The target is a UspA domain-containing protein from Halobacteria.

Target sequence: MGTIFVAYGGPGNKNAVLEFAVEQAAASEHDLLVYHVLEDEQESSQEIREEVERVVESVDPSVTYEVQFNTRSEVSDRTNISKQKRLTSAIQESDRDYEYVVMGCVERPTIEGIVHASMTEAVLEMHSTPVMLVPV

Starting minibinder, 86 residues: MIEIEEPIPAIAPNGDELEIRARLRIVDGRAFARLTVVTPRSVRGYRIDLGPEEELDDEQLDRLRRIFRDLARAQIARFKREAAAQ

Co-folded model of the target and the binder:
């Protein structure tokens, strides 16, 4: 039994990423920690929790999960660097050892791979936990 | 290109076939695994970034193998559900 960290948000369809993570958690008997960086003061954490609940119930309601957000003081600081720090801190400063991180990515037709958003690059540069990239 | 484990096949109740492969690659000094799910209608790839090649060790490879087996189980279950829902 372990925990999968889900970066819920970012490029592409975040619910497709969560569906993948729920299927993985069910297959491995892992829990989920679903982390979301609130984009502005108008975004409701309750609405996000309800959306996560709907996705989990639709895929496999037996999967145990927790939803976490950046703090409210952090919402008012909207720089990309601040968002990157919130995500990497949520992974690195946790008392938990995550089995791996699940993030979405947008594949582009290139010779050598995927073009990453800056949030994805920050997580990859941590080197502390494997990162599963889900094409969306 | 190194195949991490034997490919995992599966057959749905309707006879459709699925195959899952995992291969380790080194690109620009970073190690990653490409996990490929092949069905009659699609090919999907997933990628696990393992970090710098020089930091790759047996523990990370064992974790990758566990992740691959869990992915395979999840995808086989999904494949069978989708096929049965015809």
């Amino acid at each position: 039994m372990g925990t999968i960290f889900v970066a819920y948000g970012g490029p592409g369809n975040k619910n497709a990423v969560l569906e993948f993570a729920v299927e993985q958690a069910a297959a491995s008997e892992h829990d989920l920690l679903v982390y979301h960086v609130l984009e502005d003061e108008q975004e409701s954490s309750q609405e996000i929790r309800e959306e996560v609940e709907r996705v989990v119930e639709s895929v496999d309601p037996s999967v145990t999960y927790e939803v976490q957000f950046n703090t409210r003081s952090e919402v008012s600081d909207r720089t990309n660097i601040s968002k990157q720090k919130r995500l990497t801190s949520a992974i690195q400063e946790s008392d938990r050892d995550y089995e791996y991180v699940v993030m979405g990515c947008v594949e582009r037709p290139t010779i050598e791979g995927i073009v990453h958003a800056s949030m994805t690059e920050a997580v990859l540069e941590m080197h502390s936990t494997p990162v599963m990239l889900v094409p969306v | 290109m190194i195949e991490i484990e034997e490919p995992i096949p599966a057959i749905a109740p309707n006879g459709d076939e699925l195959e899952i492969r995992a291969r380790l690659r080194i690109v620009d000094g970073r190690a990653f695994a490409r996990l490929t799910v092949v069905t009659p209608r699609s090919v999907r790839g997933y990628r696990i970034d393992l970090g710098p090649e020089e930091e790759l060790d047996d523990e990370q490879l064992d974790r990758l193998r566990r992740i691959f087996r869990d992915l395979a189980r999840a995808q086989i279950a999904r494949f069978k559900r989708e096929a049965a829902a015809q």

Every structure here is computed, and every statement about binding is a prediction from the modeled interface, not a measurement.

Round 1. In the model, Y46→E + L71→A renders the binder far less sticky toward the target. In the starting design, Y46 on strand 4 rests against target F20, V134 and P135, and L71 on the helix meets target F20 and Q24. The variant has no reliable pose, so its contacts cannot be read. Adding a charge and removing bulk at a nonpolar patch is a plausible cause, though the swaps are not separated. The starting design remains the parent.

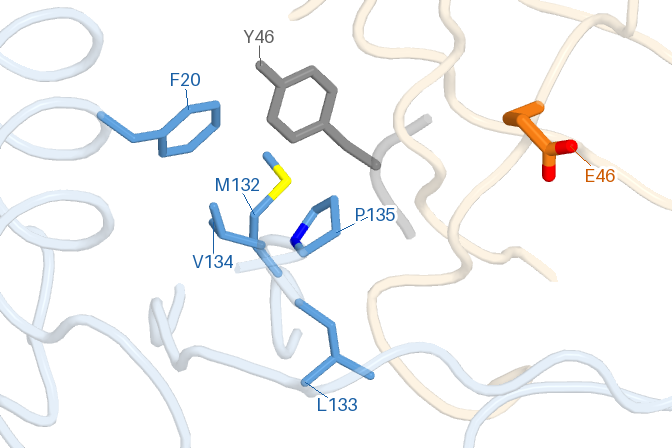
Y46→E laid onto the parent's pose, with the old side chain in gray, the new one in orange and target residues, including F20, V134 and P135, in blue. Dashes in these pictures mark polar contacts in a single prediction; only those that persist from model to model count as bonds in the text.

Round 2. R73→P is expected to weaken binding. Binder R73, in the helix, lies against target A27 and hydrogen-bonds to its backbone. Proline keeps the touch but loses the bond, and a new contact between binder A74 and target Q24 does not make up for it. Proline also lacks a backbone NH and may strain the helix. The swap is dropped.

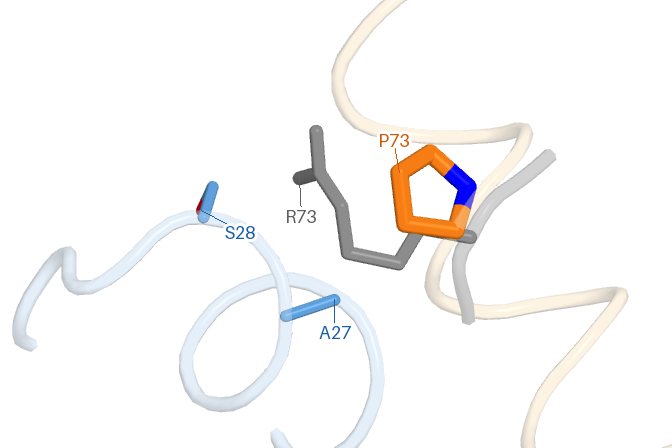
R73→P beside target A27 and S28.

Round 3. If D49→L is engineered into this binder, the target is predicted to find it a tighter partner. Binder D49, on strand 4, touches target L124 and pairs backbone to backbone with V131. Leucine keeps both and also reaches target L133, and it probably suits these hydrophobic neighbors better than a carboxylate does. Elsewhere, binder L50 meets target P130 and binder E55 hydrogen-bonds to target H127, while binder R30 loses its bond to L124 and binder R47 stops leaning on L133. This variant becomes the parent.

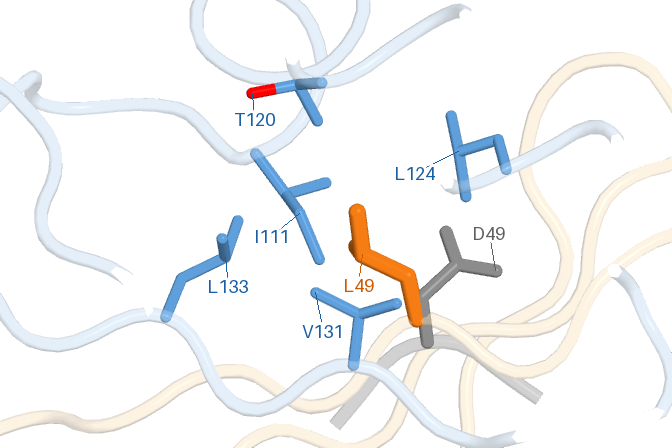
D49→L among target L124, V131 and L133.

Round 4. The I67→L + R81→G variant shows reduced predicted binding to the target. Both positions are in the binder's helix. L67 keeps target Y100 but lets go of P130, and G81 loses the salt bridge to target E23. Binder R73 also loses its bond to target A27, and gains such as a salt bridge from binder R66 to target E99 do not compensate. Glycine may hurt by removing charge or loosening the helix, but neither swap is isolated. The parent stays.

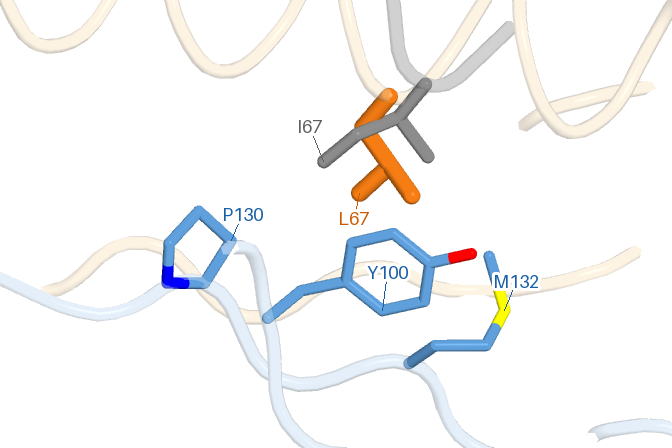
I67→L near target Y100, P130 and M132.

Round 5. The modeled complex suggests that R63→K + I67→L, versus the parent, does not appreciably change binding. On the helix, K63 still lies against target P130 but lacks arginine's hydrogen bonds to the backbone of Y98 and S128. L67 keeps target Y100 and trades P130 for M132. New polar links, from binder R66 to target E99 and from binder D70 to target H30 and Y100, may offset the losses. Since I67→L is tolerated here, R81→G looks the likelier cause in round 4. Neither swap is kept.

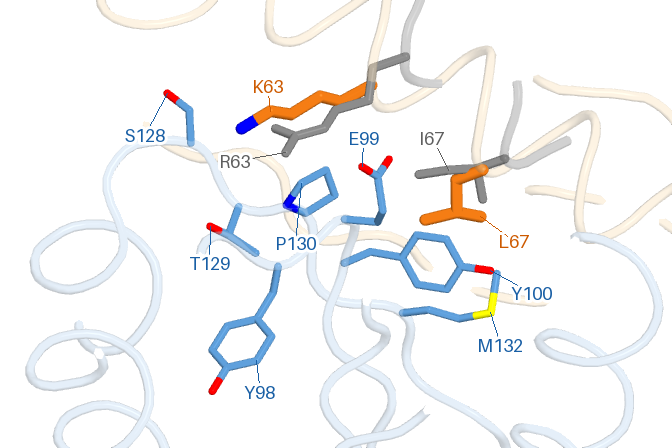
R63→K + I67→L with target Y98, Y100, S128, P130 and M132.

Round 6. The Y46→F + L71→A variant, set against the parent, is predicted to be a roughly equivalent binder. F46 stays on target F20 and meets M132 in place of P135. A71 leaves target F20 and only grazes Q24, and binder E55 and Q60 give up contacts with target H127. Because L71→A is tolerated alongside an aromatic residue at 46, the glutamate probably drives the large loss in round 1. The parent is unchanged.

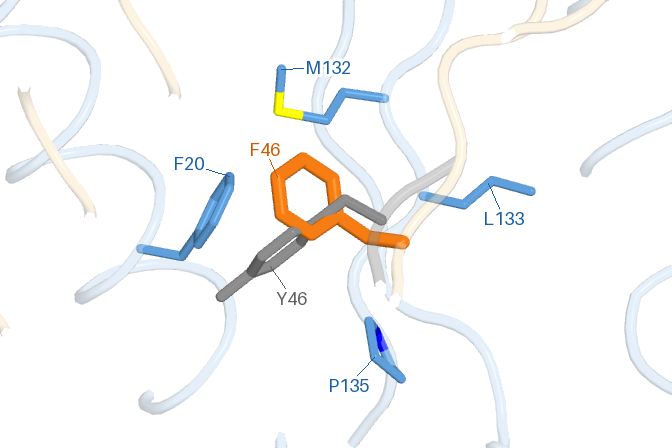
Y46→F beside target F20, M132 and P135.

Round 7. As modeled, L71→E + A74→V makes the binder less sticky toward the target. E71 still touches target F20, adds M132 and hydrogen-bonds to Q24. V74, a helical turn away, meets target E23 and Q24 just as alanine does, and binder R66 gains a salt bridge to target E99. The contacts alone do not explain the decline. Partly burying a charge beside F20 and M132 may be costly, as may valine's lower preference for helices. Both swaps are dropped.

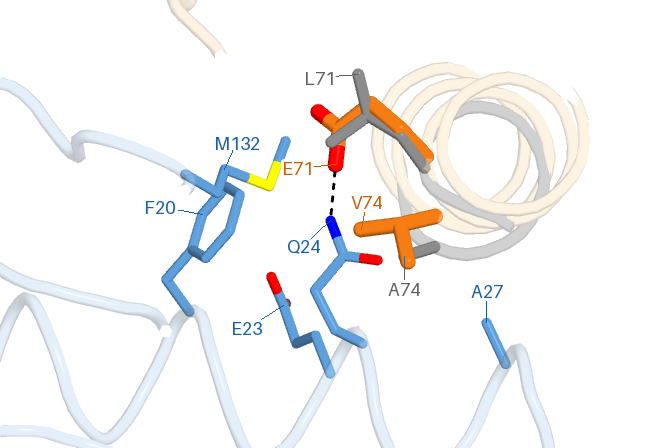
L71→E + A74→V against target F20, E23, Q24 and M132.

Round 8. R78→A + R81→F is expected to weaken binding. In the parent, both helix arginines form salt bridges with target E23. Neither replacement holds a lasting contact with the target, and binder Y46 slips off target P135. This acidic spot seems to favor positive charge nearby, though the share of each arginine is unresolved. The parent stays.

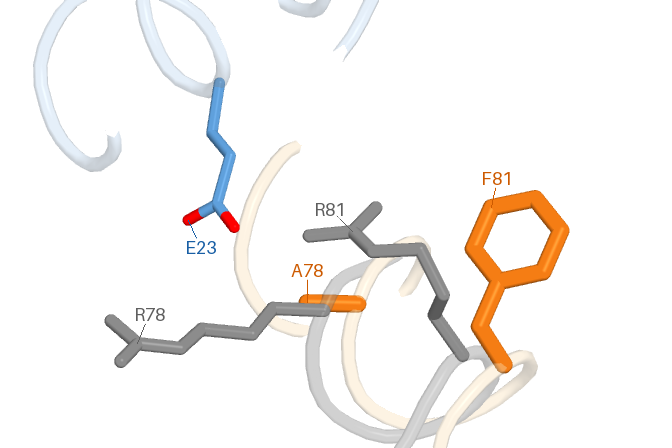
R78→A + R81→F near target E23.

Round 9. With Q60→R + D70→E built into the binder, the target is expected to find it a tighter partner. Both sit in the helix. R60 hydrogen-bonds to the backbone of target H127, as glutamine does. E70 keeps target S28 and now also touches and hydrogen-bonds to H30, plausibly because its extra methylene extends the carboxylate's reach. Binder R25 gains a salt bridge to target E112. The local change is clearer at 70, but the gain belongs to the pair, and both swaps join D49→L in the new parent.

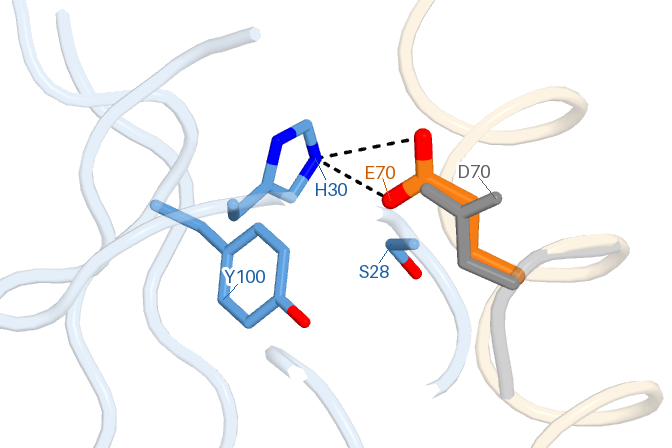
D70→E beside target S28, H30 and Y100.

Round 10. The R60→K variant shows essentially unchanged binding in the prediction. Lysine loses the hydrogen bond to the backbone of target H127 and only brushes H127 and S128. That bond apparently adds little, at least while position 60 stays long and positively charged. The parent keeps R60.

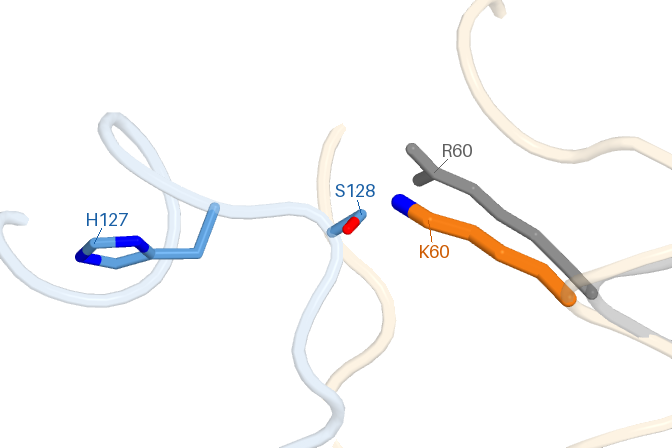
R60→K near target H127 and S128.

Round 11. The modeled complex suggests that Y46→F + R60→K leaves binding about where the parent has it. F46 covers the same target residues as tyrosine, F20, V134 and P135, and this time K60 keeps the bond to the backbone of target H127. The ring therefore appears to be the useful part of Y46, and its hydroxyl dispensable. Neither swap is carried forward.

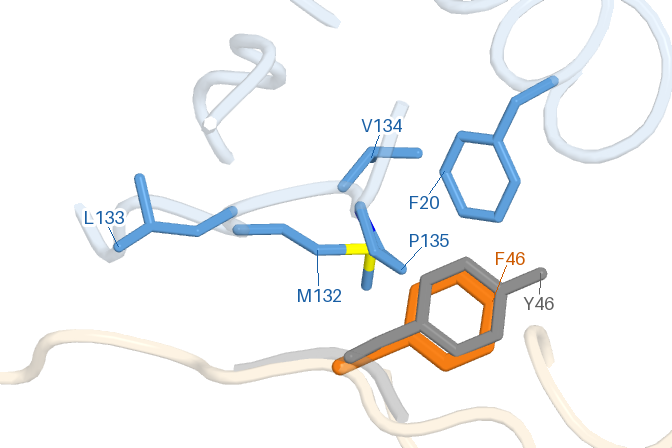
Y46→F against target F20, V134 and P135.

Round 12. Set against the parent, the R44→Q variant is computed to be a comparable binder. R44, on strand 4, only skims target P135, and glutamine makes no persistent contact. The position seems too peripheral for the lost charge to matter. The parent stays.

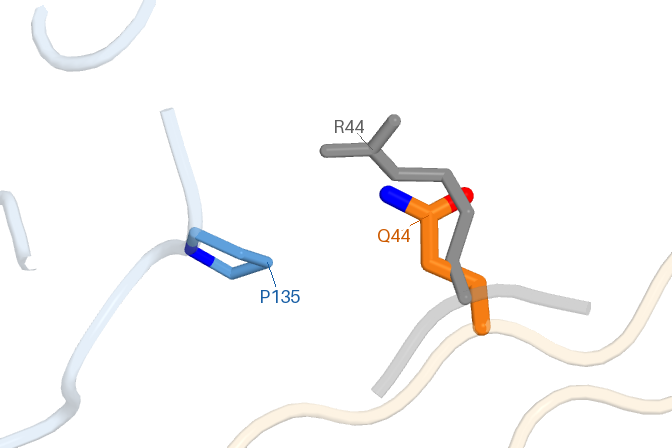
R44→Q near target P135.

Round 13. In the prediction, Y46→E + P52→E renders the binder much less sticky toward the target. On the parent's strand 4, Y46 covers target F20, V134 and P135, and P52 rests on target H127. The variant cannot be placed with confidence. It shares Y46→E with round 1, which strengthens the inference that this nonpolar patch rejects a carboxylate in place of the ring, although P52→E may contribute. Both swaps are dropped.

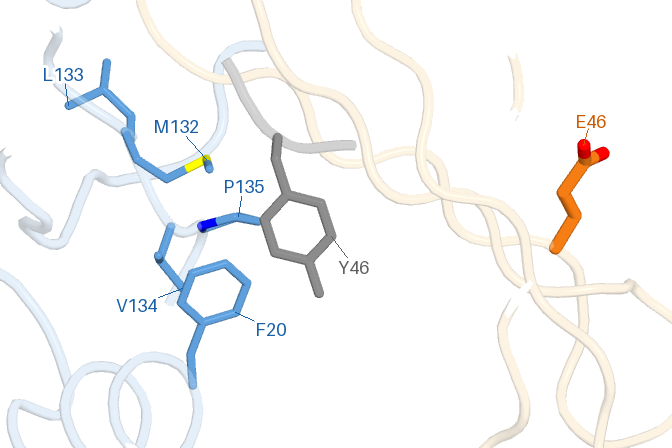
Y46→E laid onto the parent's pose, with target F20, V134 and P135.

Round 14. L18→I + A22→G is expected to leave binding much as it is. Both positions lie on binder strand 2, and neither engages the target steadily before or after. Elsewhere, binder R25 loses its salt bridge to target E112, and binder R63 loses its bond to target S128, which binder R60 now touches. The even outcome hints that the R25 bridge is not essential. The parent is retained.

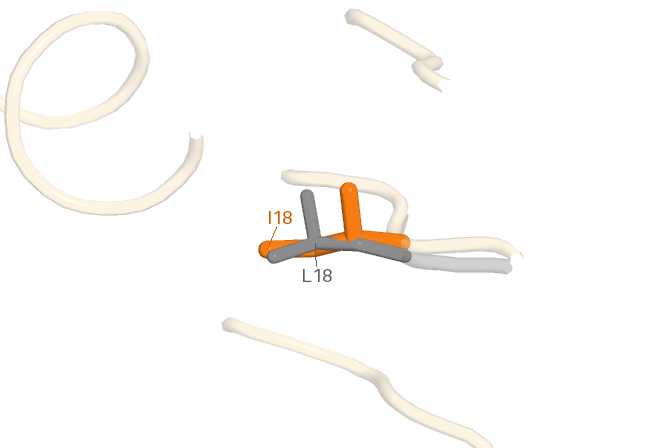
L18→I, with no target residue close enough to be drawn.

Round 15. If Y46→M + I48→Y is engineered into this binder, the target is predicted to find it a far looser partner. M46 merely grazes target P135, leaving F20 and V134. Y48 moves off target M132 to I114, L133 and P135, and takes over the backbone pairing with L133 from binder R47. The backbone bond between binder L49 and target V131 also goes. Strand 4 appears to slip out of register, and new contacts from binder V27 and R30 to target E112 and E121, respectively, do not rescue it. Either swap could be responsible, and neither is kept.

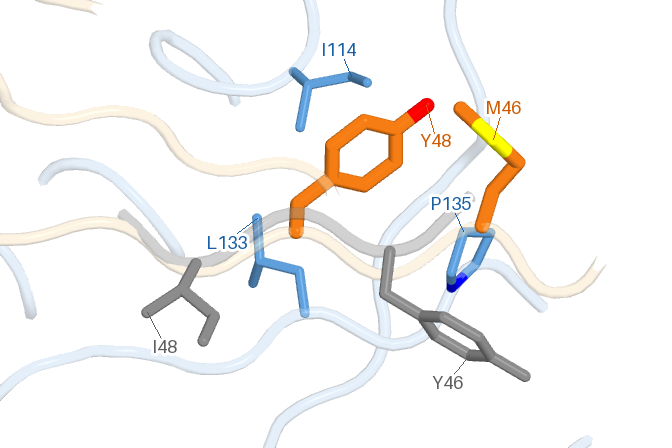
Y46→M + I48→Y with the old binder laid onto the new pose, beside target I114, L133 and P135.

Round 16. The R47→K + R81→K variant shows about the same modeled binding as the parent. On strand 4, K47 preserves the backbone bond to target L133, leans on that residue and adds a salt bridge to target E107. On the helix, K81 loses the bridge to target E23. The gain and loss may cancel, or a positive charge at 81 may suffice without a fixed bridge. The parent stays.

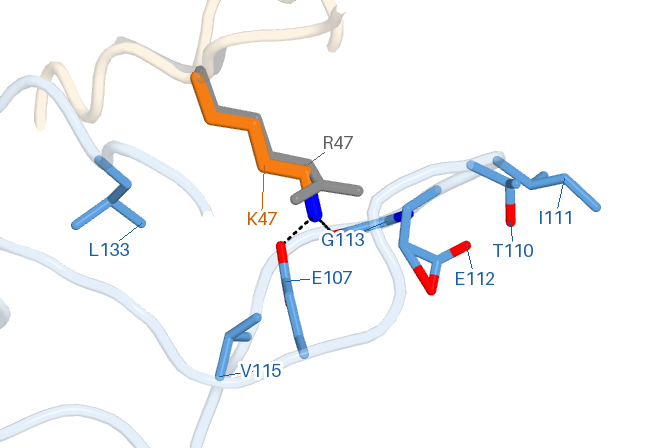
R47→K with target E107, E112 and L133.

Round 17. The modeled complex suggests that L49→D + R73→I, versus the parent, loosens binding. D49 keeps its backbone bond to target V131, but its side chain leaves V131 and L133 for L124. I73 touches target A27 without arginine's hydrogen bond. Binder E55 also releases target H127, which binder R30 picks up, and binder R63 loses its bond to target S128. Rounds 2 and 3 suggest that both swaps could contribute. They are dropped.

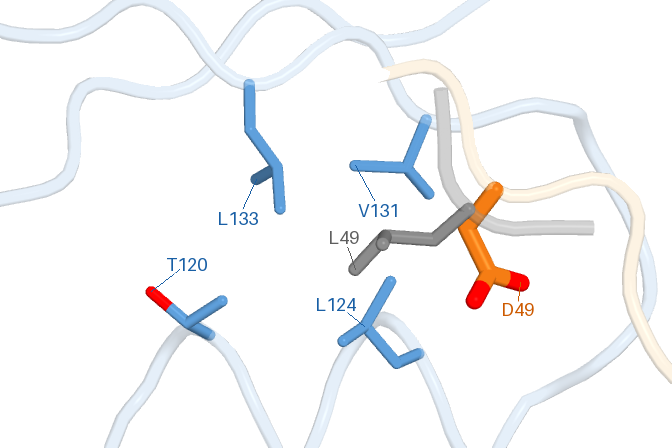
L49→D among target L124, V131 and L133.

Round 18. The L71→Q variant, set against the parent, is predicted to be a far weaker binder. Leucine sits against target F20 and M132, whereas glutamine keeps M132 but exchanges F20 for Q24. Binder Y46 loses target V134, and binder R73 no longer rests against target A27. A polar amide probably disturbs this hydrophobic cluster. Losing F20 is unlikely to be the whole reason, since alanine also loses it in round 6 without a clear penalty. The parent stays.

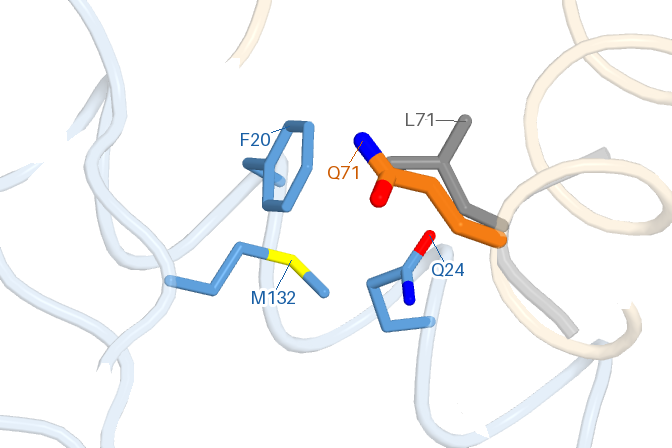
L71→Q beside target F20, Q24 and M132.

The best design overall is the parent from round 9, carrying D49→L + Q60→R + D70→E. It is predicted to bind far better than the start, and its interface is modeled with confidence.

Final sequence: MIEIEEPIPAIAPNGDELEIRARLRIVDGRAFARLTVVTPRSVRGYRILLGPEEELDDERLDRLRRIFRELARAQIARFKREAAAQ

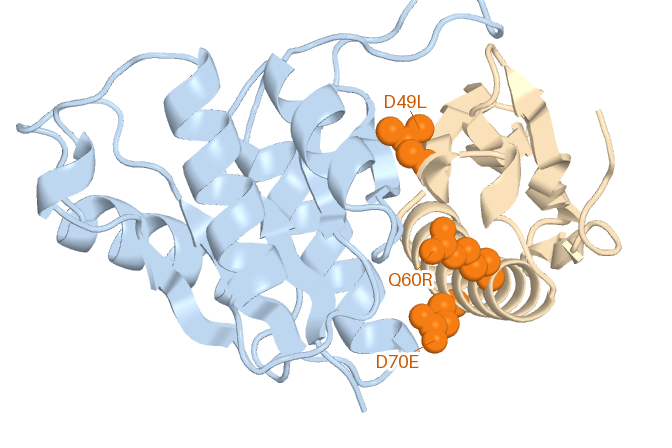
The whole final complex, with the target in pale blue, the binder in pale orange and the side chains of D49→L, Q60→R and D70→E as orange spheres.

The predictions favor a binder that pairs a strand with target V131 and L133, through the backbones of binder residues 49 and 47, and surrounds that pairing with nonpolar side chains. They prefer an aromatic ring at 46, tyrosine or phenylalanine, over target F20, V134 and P135, and leucine rather than aspartate at 49. Binder I48 and L71 complete the patch at target M132, though alanine is tolerated at 71 alongside F46.

Along the binder's helix, they favor long polar side chains: E70 reaching target H30, introduced together with R60 at target H127; R73 bonding to the backbone of target A27; and positive charge at 78 and 81, facing target E23. Lysine is tolerated at binder positions 47, 60, 63 and 81 in the combinations tried, and the swaps at 18, 22 and 44 make little difference.

The models argue against glutamate at 46, polar residues at 71, proline at 73, stripping the positive charge opposite target E23, and strand swaps that shift the backbone pairing.